# Supplementary Note: Heavy-Chain and Light-Chain Changes at a Peptidase-Domain Strand Surface

## The site and the starting interface

The most distinctive residue of this site is a lysine, set in a strand directly after a phenylalanine and an isoleucine. It belongs to the Peptidase S24/S26A/S26B/S26C domain-containing protein from unclassified Gammaproteobacteria; the sequence shown may be one domain of it. The binder was an antibody Fv.

Target: MLNLFQVSGVSMMPSYKPRQYVLSFASRNIKKDDVIVFKDSKNEKFIKRVSWVNNEKFKVQSDNKNYPSVILGKVLETKDIIGKVIFKF

Starting design: VH: EVQLVESGGGVVQPGRSLRLSCAASGFTVSDVAMHWVRQAPGKGPEWVAVIWHDGSNKHSADSVKGRFTISRDNSFNTLYLQMNSLGPEDTAVYYCARESVDDDSEVTPGSFDFWGQGTLVTVSS VL: QSVLTQPPSVSGAPGQRVTISCTGSSSNIRALDILHWYQQLPGRAPKLLIFDNNRRPSGVPDRFSGSKSGTSASLAITGLQTEDEAYYYCQSADGLNFHLVFGGGTKVTVL

This is the structural model for those sequences.
Amino acid sequence: MLNLFQVSGVSMMPSYKPRQYVLSFASRNIKKDDVIVFKDSKNEKFIKRVSWVNNEKFKVQSDNKNYPSVILGKVLETKDIIGKVIFKF
Amino acid sequence: EVQLVESGGGVVQPGRSLRLSCAASGFTVSDVAMHWVRQAPGKGPEWVAVIWHDGSNKHSADSVKGRFTISRDNSFNTLYLQMNSLGPEDTAVYYCARESVDDDSEVTPGSFDFWGQGTLVTVSS
Amino acid sequence: QSVLTQPPSVSGAPGQRVTISCTGSSSNIRALDILHWYQQLPGRAPKLLIFDNNRRPSGVPDRFSGSKSGTSASLAITGLQTEDEAYYYCQSADGLNFHLVFGGGTKVTVL
């Protein structure tokens, strides 16, 4: 399963810039340094780099070091992963 | 206020060409992906083509590939559709549409948050 | 190519709930992951009603809701009003080819 998303945030700059497209593959089998798309409880979508994985839990980081986010300190659940970013345009 | 105004539609004979325009205001066409979507009488919409925000990447539906070309003029904030080798199956209202951006998300799946009023193209002999 | 199937029509009395289904053609998974819904009033362009399965744009009443279960998605209209009489279309994407796909539409009639 493949999903196409337009990047609209700046949290993954310079790696992913606003208006670029990313193609994600639906997989919850993630590892550190994978770039993923995941959702929160409001079905809002985020793009982040995996910083830590343990079983069905993970943490993320932003590539933009000047972009603080509350989500970076949270333990997240793999059930909320939409997919792994496999290509950008 | 965001507006999209299509023009250039009309009645043409099969095999002829037509160029559609879409004048945008309230936003800059080079900031987002822009699309053409058509709707034949009594049918649902059919996606036609997209142009990337920078104009370097374009894609079109198989039904029009090789015949239709999407393009953009940033100086006039205008989107175009060049339609060649028109046939009766191309009869439709043609809309330009803006791809949405969800301000609450960091990535947005493709949907169309603004559409023009459309311009009718009729291909008849 | 992906095909999205909708019932051609549904109807309800004012105040009732109606639902509109959107189903992908047999096992086309790409067409069913993320769906959007549009309302088209007679003689007008489509208007985005629901995006990303269940998200409402600003200005869309909360009596419109979307849901997705497996290979099928639904649009629900509760408290049906006469101005809801329109055509409703689902839409998804084929990400590999950048192709976008619309359903054939469902006419909602308010009795």

Residues were numbered sequentially along each chain shown, not by an antibody scheme. Structures and binding changes alike were computed, and no measurement confirmed them.

The lysine is target K48. In the starting model, heavy-chain E106 formed a salt bridge with it and hydrogen bonds with the neighboring strand and loop. Heavy-chain V107 sat among target F5, V7, V37, K45 and I47. On the light-chain side, D52 paired with target K45, and F98 lay against target L4 and F89.

## The CDR-H3 valine and the light-chain aspartates

Trial 1 made the heavy-chain change V107L in CDR-H3. It was computed to be strongly unfavorable, and the starting design remained the running best. V107 had filled a mostly hydrophobic patch formed by target F5, V7, V37 and I47, beside K45. The leucine variant gave no reliable placement, so its own contacts are unknown. Leucine is also hydrophobic but larger, so a limit on size is a possible reason.

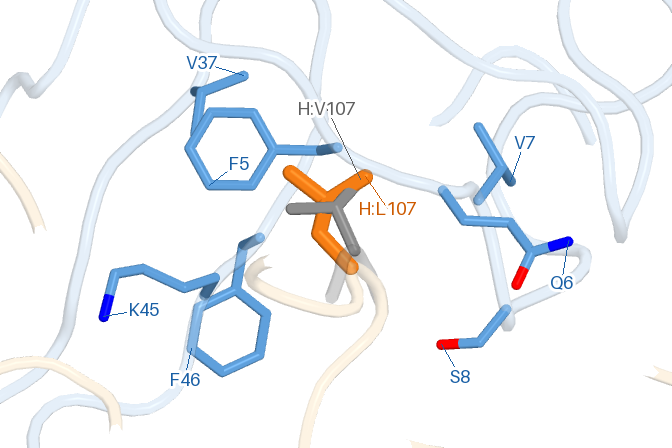
Heavy-chain V107L, with the old side chain in gray, the new one in orange and target residues, including F5, V7, V37 and I47, in blue. Each close-up shows one of several predicted models, with close polar atoms joined by dashes; the discussion ignores those that don't recur across predictions.

Trial 2 made the light-chain change D33K in CDR-L1. Predicted affinity decreased by a large margin, and the running best was kept. D33 had rested against target M1, and the lysine variant had no dependable pose. The change reversed the charge, which may have mattered, but the old contact shows no charged partner that would explain the size of the loss.

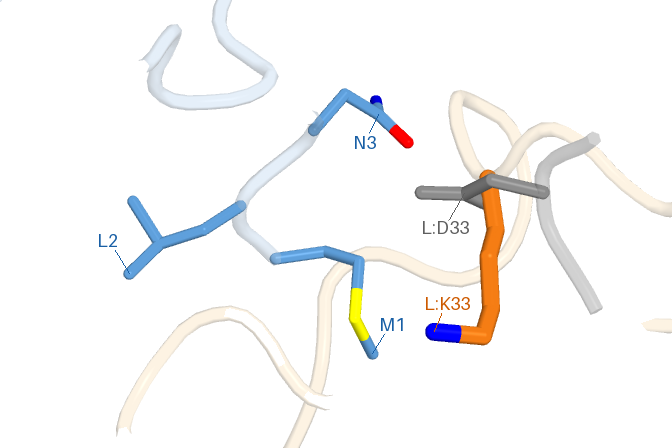
Light-chain D33K, shown with target M1, L2 and N3.

Trial 3 made the light-chain change D52P in CDR-L2. The variant underperformed the running best in silico by a wide margin and was not carried forward. D52 had formed a salt bridge with target K45 and, through its backbone, a hydrogen bond to target N43. Proline has no charge to offer K45, a likely part of the loss, although the variant's pose was too uncertain to inspect.

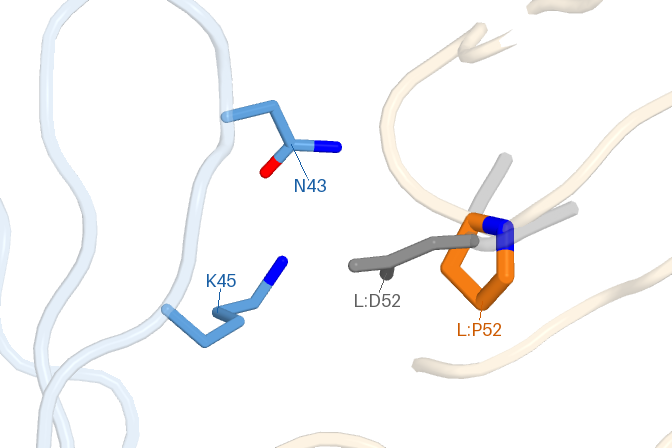
Light-chain D52P laid onto the earlier design's pose, with target N43 and K45.

Trial 4 returned to the same position with the light-chain change D52L. This too was computed to be strongly unfavorable, leaving the running best in place. The contacts at stake were again those with target K45 and N43, and again the variant could not be placed with confidence. Leucine, like proline, is uncharged, so both results fit a need for a negative charge facing K45.

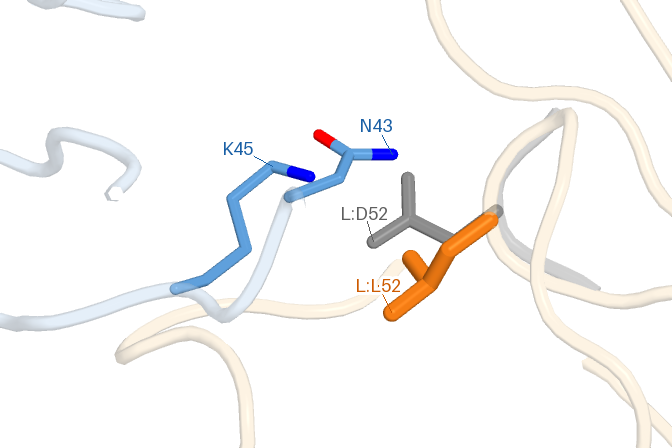
Light-chain D52L laid onto the earlier design's pose, with target N43 and K45.

## CDR-H2 and the two ends of the CDR-H3 contact

Trial 5 made the heavy-chain change N57K in CDR-H2. Predicted affinity increased, and the variant became the running best. N57 had made no lasting contact with the target, whereas K57 lay against target F89. Light-chain F98 also gained contact with target Y21, while heavy-chain H53 lost its hydrogen bond to the backbone of target R19. The longer side chain plausibly helped by covering part of the F89 ring.

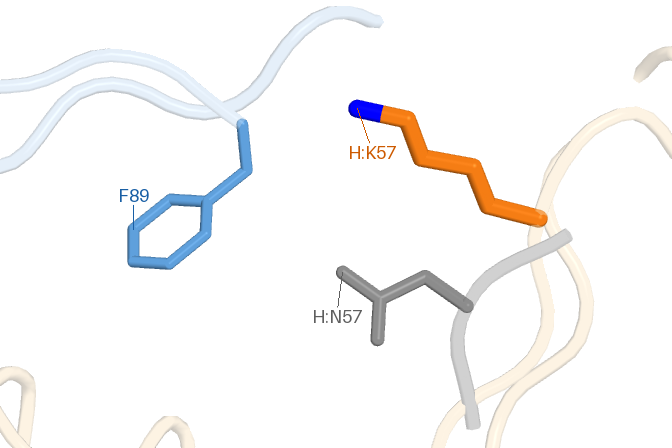
Heavy-chain N57K, shown with target F89.

Trial 6 made the heavy-chain change D104M in CDR-H3. It underperformed in silico by a large margin, and the running best stood. D104 had sat against target E44, with two like charges close together. Removing one of them might have been expected to ease repulsion, yet the prediction went the other way. With no trustworthy pose for the methionine variant, the contacts do not explain why.

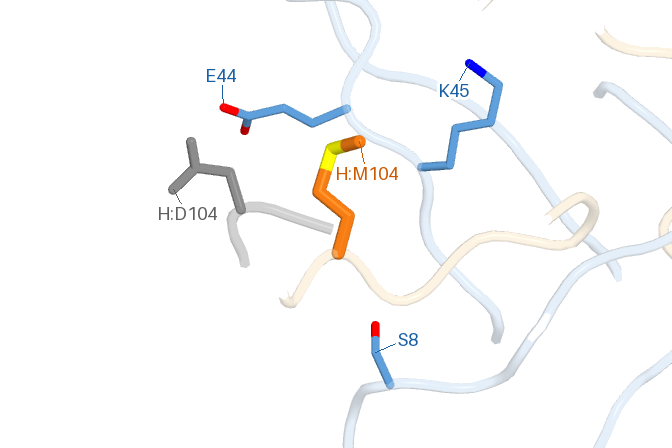
Heavy-chain D104M laid onto the earlier design's pose, with target S8, E44 and K45.

Trial 7 combined heavy-chain K57M in CDR-H2, heavy-chain P109I in CDR-H3 and light-chain N54S in CDR-L2. Together they were computed to be strongly unfavorable, and the running best was retained. K57 had covered target F89, P109 had lain against target F5, and N54 had made only slight contact with target N43. The variant yielded no usable pose. The loss cannot be assigned to any one of the three changes.

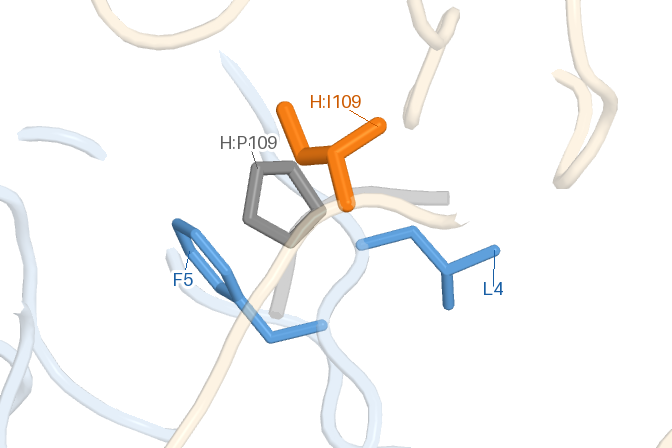
Heavy-chain P109I, shown with target L4 and F5.

## The CDR-L3 glycine and the polar residues of CDR-H3

Trial 8 made the light-chain change G95A in CDR-L3. It outperformed the running best in silico and replaced it. G95 had only grazed target L4, L23 and F89; A95 settled against target L2, N3 and L4. In CDR-H3, V107 gained a backbone hydrogen bond to target S8, and T108 gained a side-chain one to the same residue. A small nonpolar side chain suits a surface containing two leucines, which may account for some of the gain.

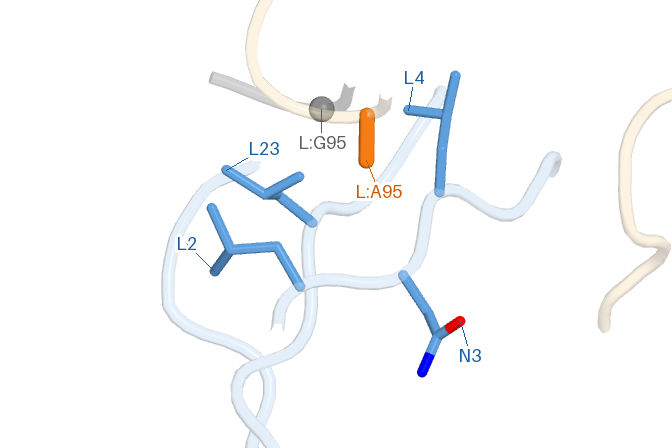
Light-chain G95A, shown with target L2, N3, L4 and L23.

Trial 9 combined heavy-chain D102G and E106R, both in CDR-H3, with light-chain R30G in CDR-L1. Predicted affinity decreased greatly, and the running best did not change. D102 had touched target S8 only lightly, and R30 had no lasting contact. E106 had much more to lose: its salt bridge with target K48 and hydrogen bonds involving target S8, G9, S11, K45 and I47. Arginine would place a positive charge where K48 already has one, a probable contributor, but the changes were not separated and no firm pose was obtained.

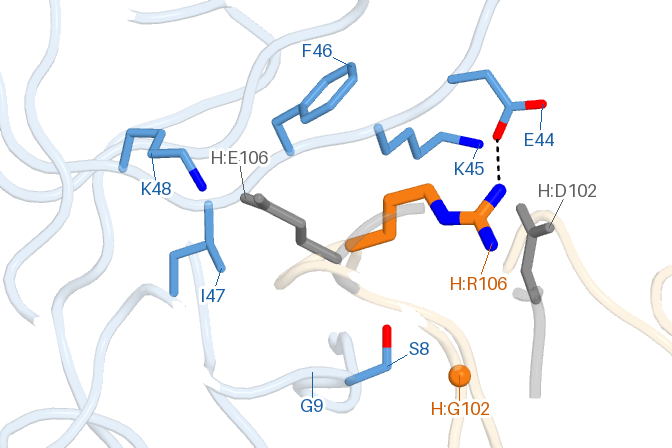
Heavy-chain E106R and D102G, shown with target residues including S8, K45, F46 and K48.

Trial 10 tested the heavy-chain change D102T in CDR-H3 by itself. It was computed to be strongly unfavorable, so the running best was kept. Aspartate and threonine both made only a slight contact with target S8, and no other contact was seen to change. The contacts therefore leave this large loss unexplained.

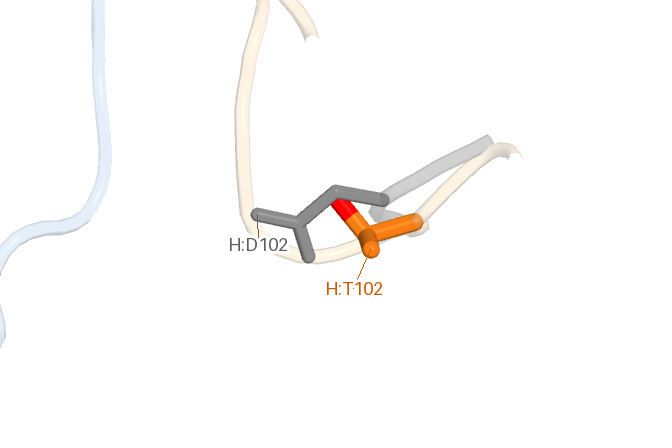
Heavy-chain D102T, with no target residue close enough to be drawn.

Trial 11 combined heavy-chain S105A in CDR-H3 with light-chain R30K and D33Y in CDR-L1. The combination underperformed in silico by a wide margin and was set aside. A105 kept the backbone hydrogen bond to target S8 but lost the side-chain hydrogen bond to the backbone of target K45. Y33 gave up contact with target M1 and a hydrogen bond to target N3, keeping only a light touch on N3. Position 30 had no lasting contact before or after. New contacts appeared too, including a salt bridge between light-chain R55 and target E44. Losing two polar side-chain contacts may have outweighed them, though the individual effects are unknown.

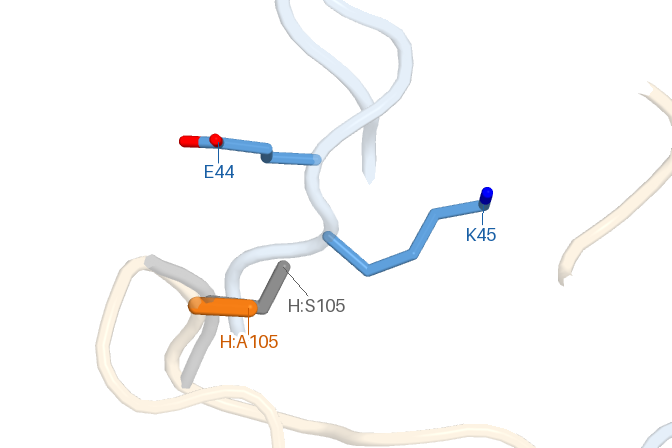
Heavy-chain S105A, shown with target E44 and K45.

Trial 12 combined heavy-chain E106L in CDR-H3, light-chain D33N in CDR-L1 and light-chain F98L in CDR-L3. Predicted affinity fell steeply, and the running best held its place. E106 had its salt bridge with target K48, D33 its hydrogen bond to target N3, and F98 its contacts with target L4, Y21 and F89. Leucine at position 106 cannot pair with K48, which may have contributed, but the three effects remain entangled and the variant had no reliable pose.

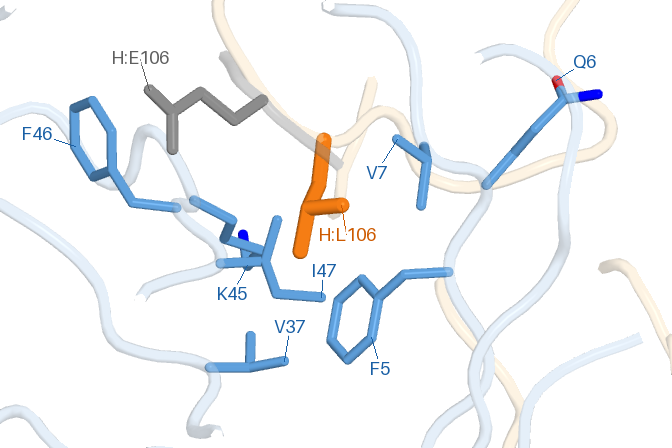
Heavy-chain E106L, shown with target residues including F5, V37, F46 and I47.

## CDR-H2, CDR-L3 and the CDR-H3 stem

Trial 13 combined heavy-chain H53F in CDR-H2, light-chain R30G in CDR-L1 and light-chain A95G in CDR-L3. It was computed to be strongly unfavorable, and the running best went forward unchanged. F53 kept contact with target R19 and added target Y21. G95, however, no longer covered target N3 and L4, and heavy-chain V107 and T108 lost their hydrogen bonds to target S8. Loss of the alanine's nonpolar surface is one possible cause, but H53F was not tested alone.

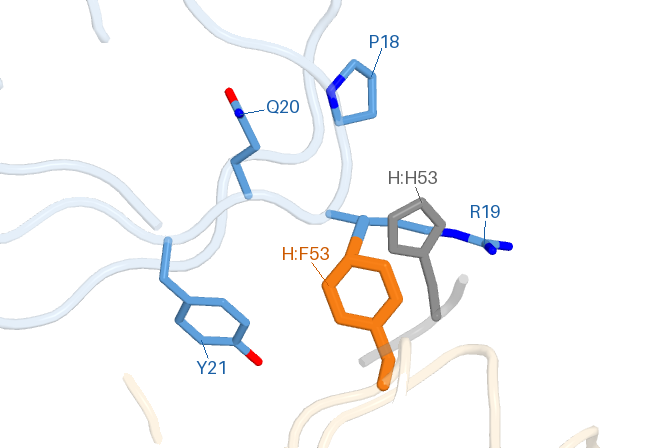
Heavy-chain H53F, shown with target P18, R19, Q20 and Y21.

Trial 14 made the light-chain change F98Y in CDR-L3. The single change underperformed in silico by a large margin and was not adopted. Y98 stayed against target L4 and F89 but lost contact with target Y21. Elsewhere, heavy-chain V101 lost contact with target R19, and the hydrogen bonds from heavy-chain V107 and T108 to target S8 disappeared. The added polar hydroxyl may fit this largely nonpolar contact less well.

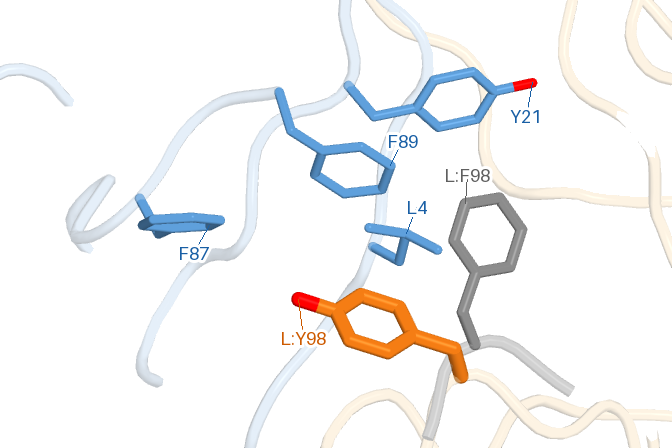
Light-chain F98Y, shown with target L4, Y21, F87 and F89.

Trial 15 combined heavy-chain S100F and G110P in CDR-H3 with light-chain R30N in CDR-L1. Predicted affinity increased, and the triple variant became the running best. P110 lay against target L4, which G110 had merely brushed. F100 had no lasting target contact, and N30 made a slight one with target L2. Light-chain R55 gained a hydrogen bond to the backbone of target N43, while heavy-chain V107 and T108 lost theirs to target S8. Proline's nonpolar surface against L4 offers a plausible reason, but the gain belongs to the combination.

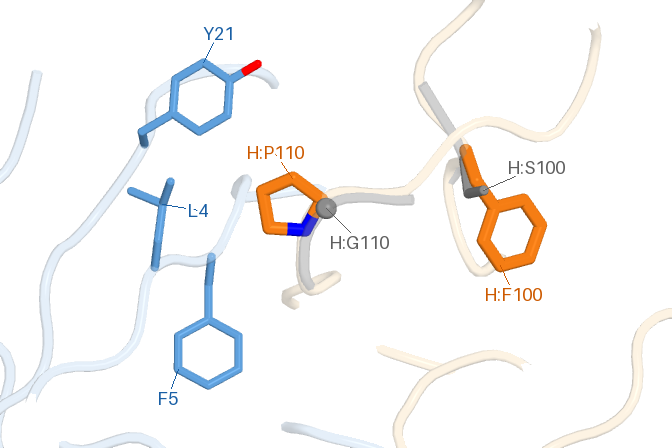
Heavy-chain G110P and S100F, shown with target L4, F5 and Y21.

## CDR-L2, CDR-L3 and the CDR-H3 glutamate

Trial 16 combined three light-chain changes: N54W in CDR-L2, with F98D and L100S in CDR-L3. Together they were computed to be strongly unfavorable, and the running best was retained. W54 broadened its contact to target K42 and N43. D98 lost target L4 and F89, keeping only a faint contact with target Y21, while position 100 had no lasting contact in either form. Replacing an aromatic ring with a charged group on a nonpolar patch probably hurt, though the changes were not isolated.

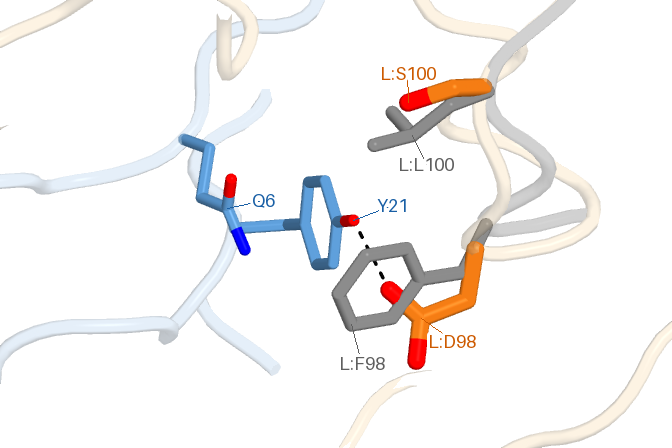
Light-chain F98D and L100S, with the old binder laid onto the new pose and target Q6 and Y21 drawn.

Trial 17 made the heavy-chain change E106I in CDR-H3. Predicted affinity decreased by a large margin, and the running best was not replaced. I106 kept its backbone hydrogen bonds with target S8 and rested against target E44 and F46. It lost the salt bridge with target K48 and the hydrogen bonds involving target G9, S11, K45 and I47. An uncharged side chain cannot answer K48, the likeliest reason for the loss.

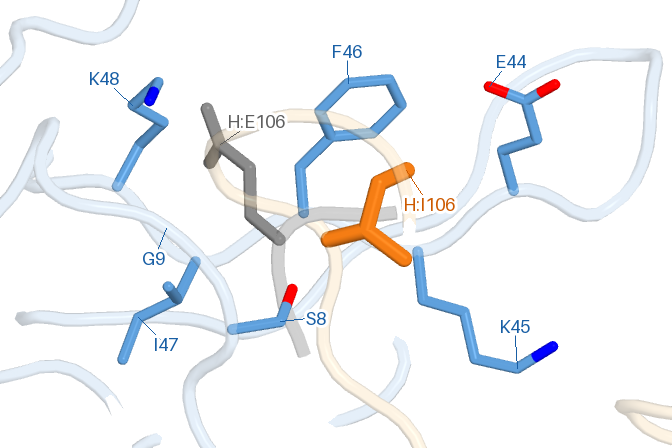
Heavy-chain E106I, shown with target residues including S8, S11's neighbor G9, K45, F46 and K48.

## The overall best design

The overall best was the variant from trial 15. It carried heavy-chain N57K, S100F and G110P and light-chain R30N and G95A, and it outperformed the starting design in silico by a large margin.

Final design: VH: EVQLVESGGGVVQPGRSLRLSCAASGFTVSDVAMHWVRQAPGKGPEWVAVIWHDGSKKHSADSVKGRFTISRDNSFNTLYLQMNSLGPEDTAVYYCAREFVDDDSEVTPPSFDFWGQGTLVTVSS VL: QSVLTQPPSVSGAPGQRVTISCTGSSSNINALDILHWYQQLPGRAPKLLIFDNNRRPSGVPDRFSGSKSGTSASLAITGLQTEDEAYYYCQSADALNFHLVFGGGTKVTVL

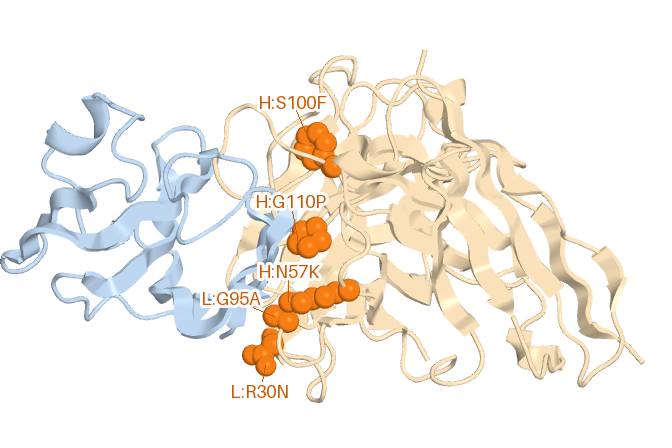
The whole final complex, with the target in pale blue, the binder in pale orange and the side chains that differ from the start as orange spheres.

## What this target wants from a binder

The predictions favor a negative charge at heavy-chain position 106, facing target K48. Isoleucine alone was strongly unfavorable there, and arginine and leucine appeared only in losing combinations. They likewise favor aspartate at light-chain position 52, opposite target K45, where both uncharged replacements lost heavily.

Between these charges, the site calls for nonpolar side chains of suitable size. Valine was favored over leucine at heavy-chain 107, near target F5, V7, V37 and I47. Phenylalanine was favored over tyrosine at light-chain 98, near target L4, Y21 and F89; leucine and aspartate there were tested only alongside other changes. Alanine at light-chain 95 improved on glycine, and the combination that restored glycine lost ground. Proline at heavy-chain 110 met target L4, but its separate value is unknown.

Heavy-chain K57 was favored over asparagine, although its contact with target F89 was not among those of the final model, so that explanation is tentative. Aspartate is the safer choice at heavy-chain 102 and 104 and light-chain 33, since a single replacement at each was strongly unfavorable for reasons the contacts do not settle. Evidence at heavy-chain 53, 105 and 109 and light-chain 54 comes only from combinations and supports caution, not a rule.

Overall, the predictions advise against removing the acids that face K48 and K45, enlarging the valine, or putting polar groups on the L4, Y21 and F89 patch.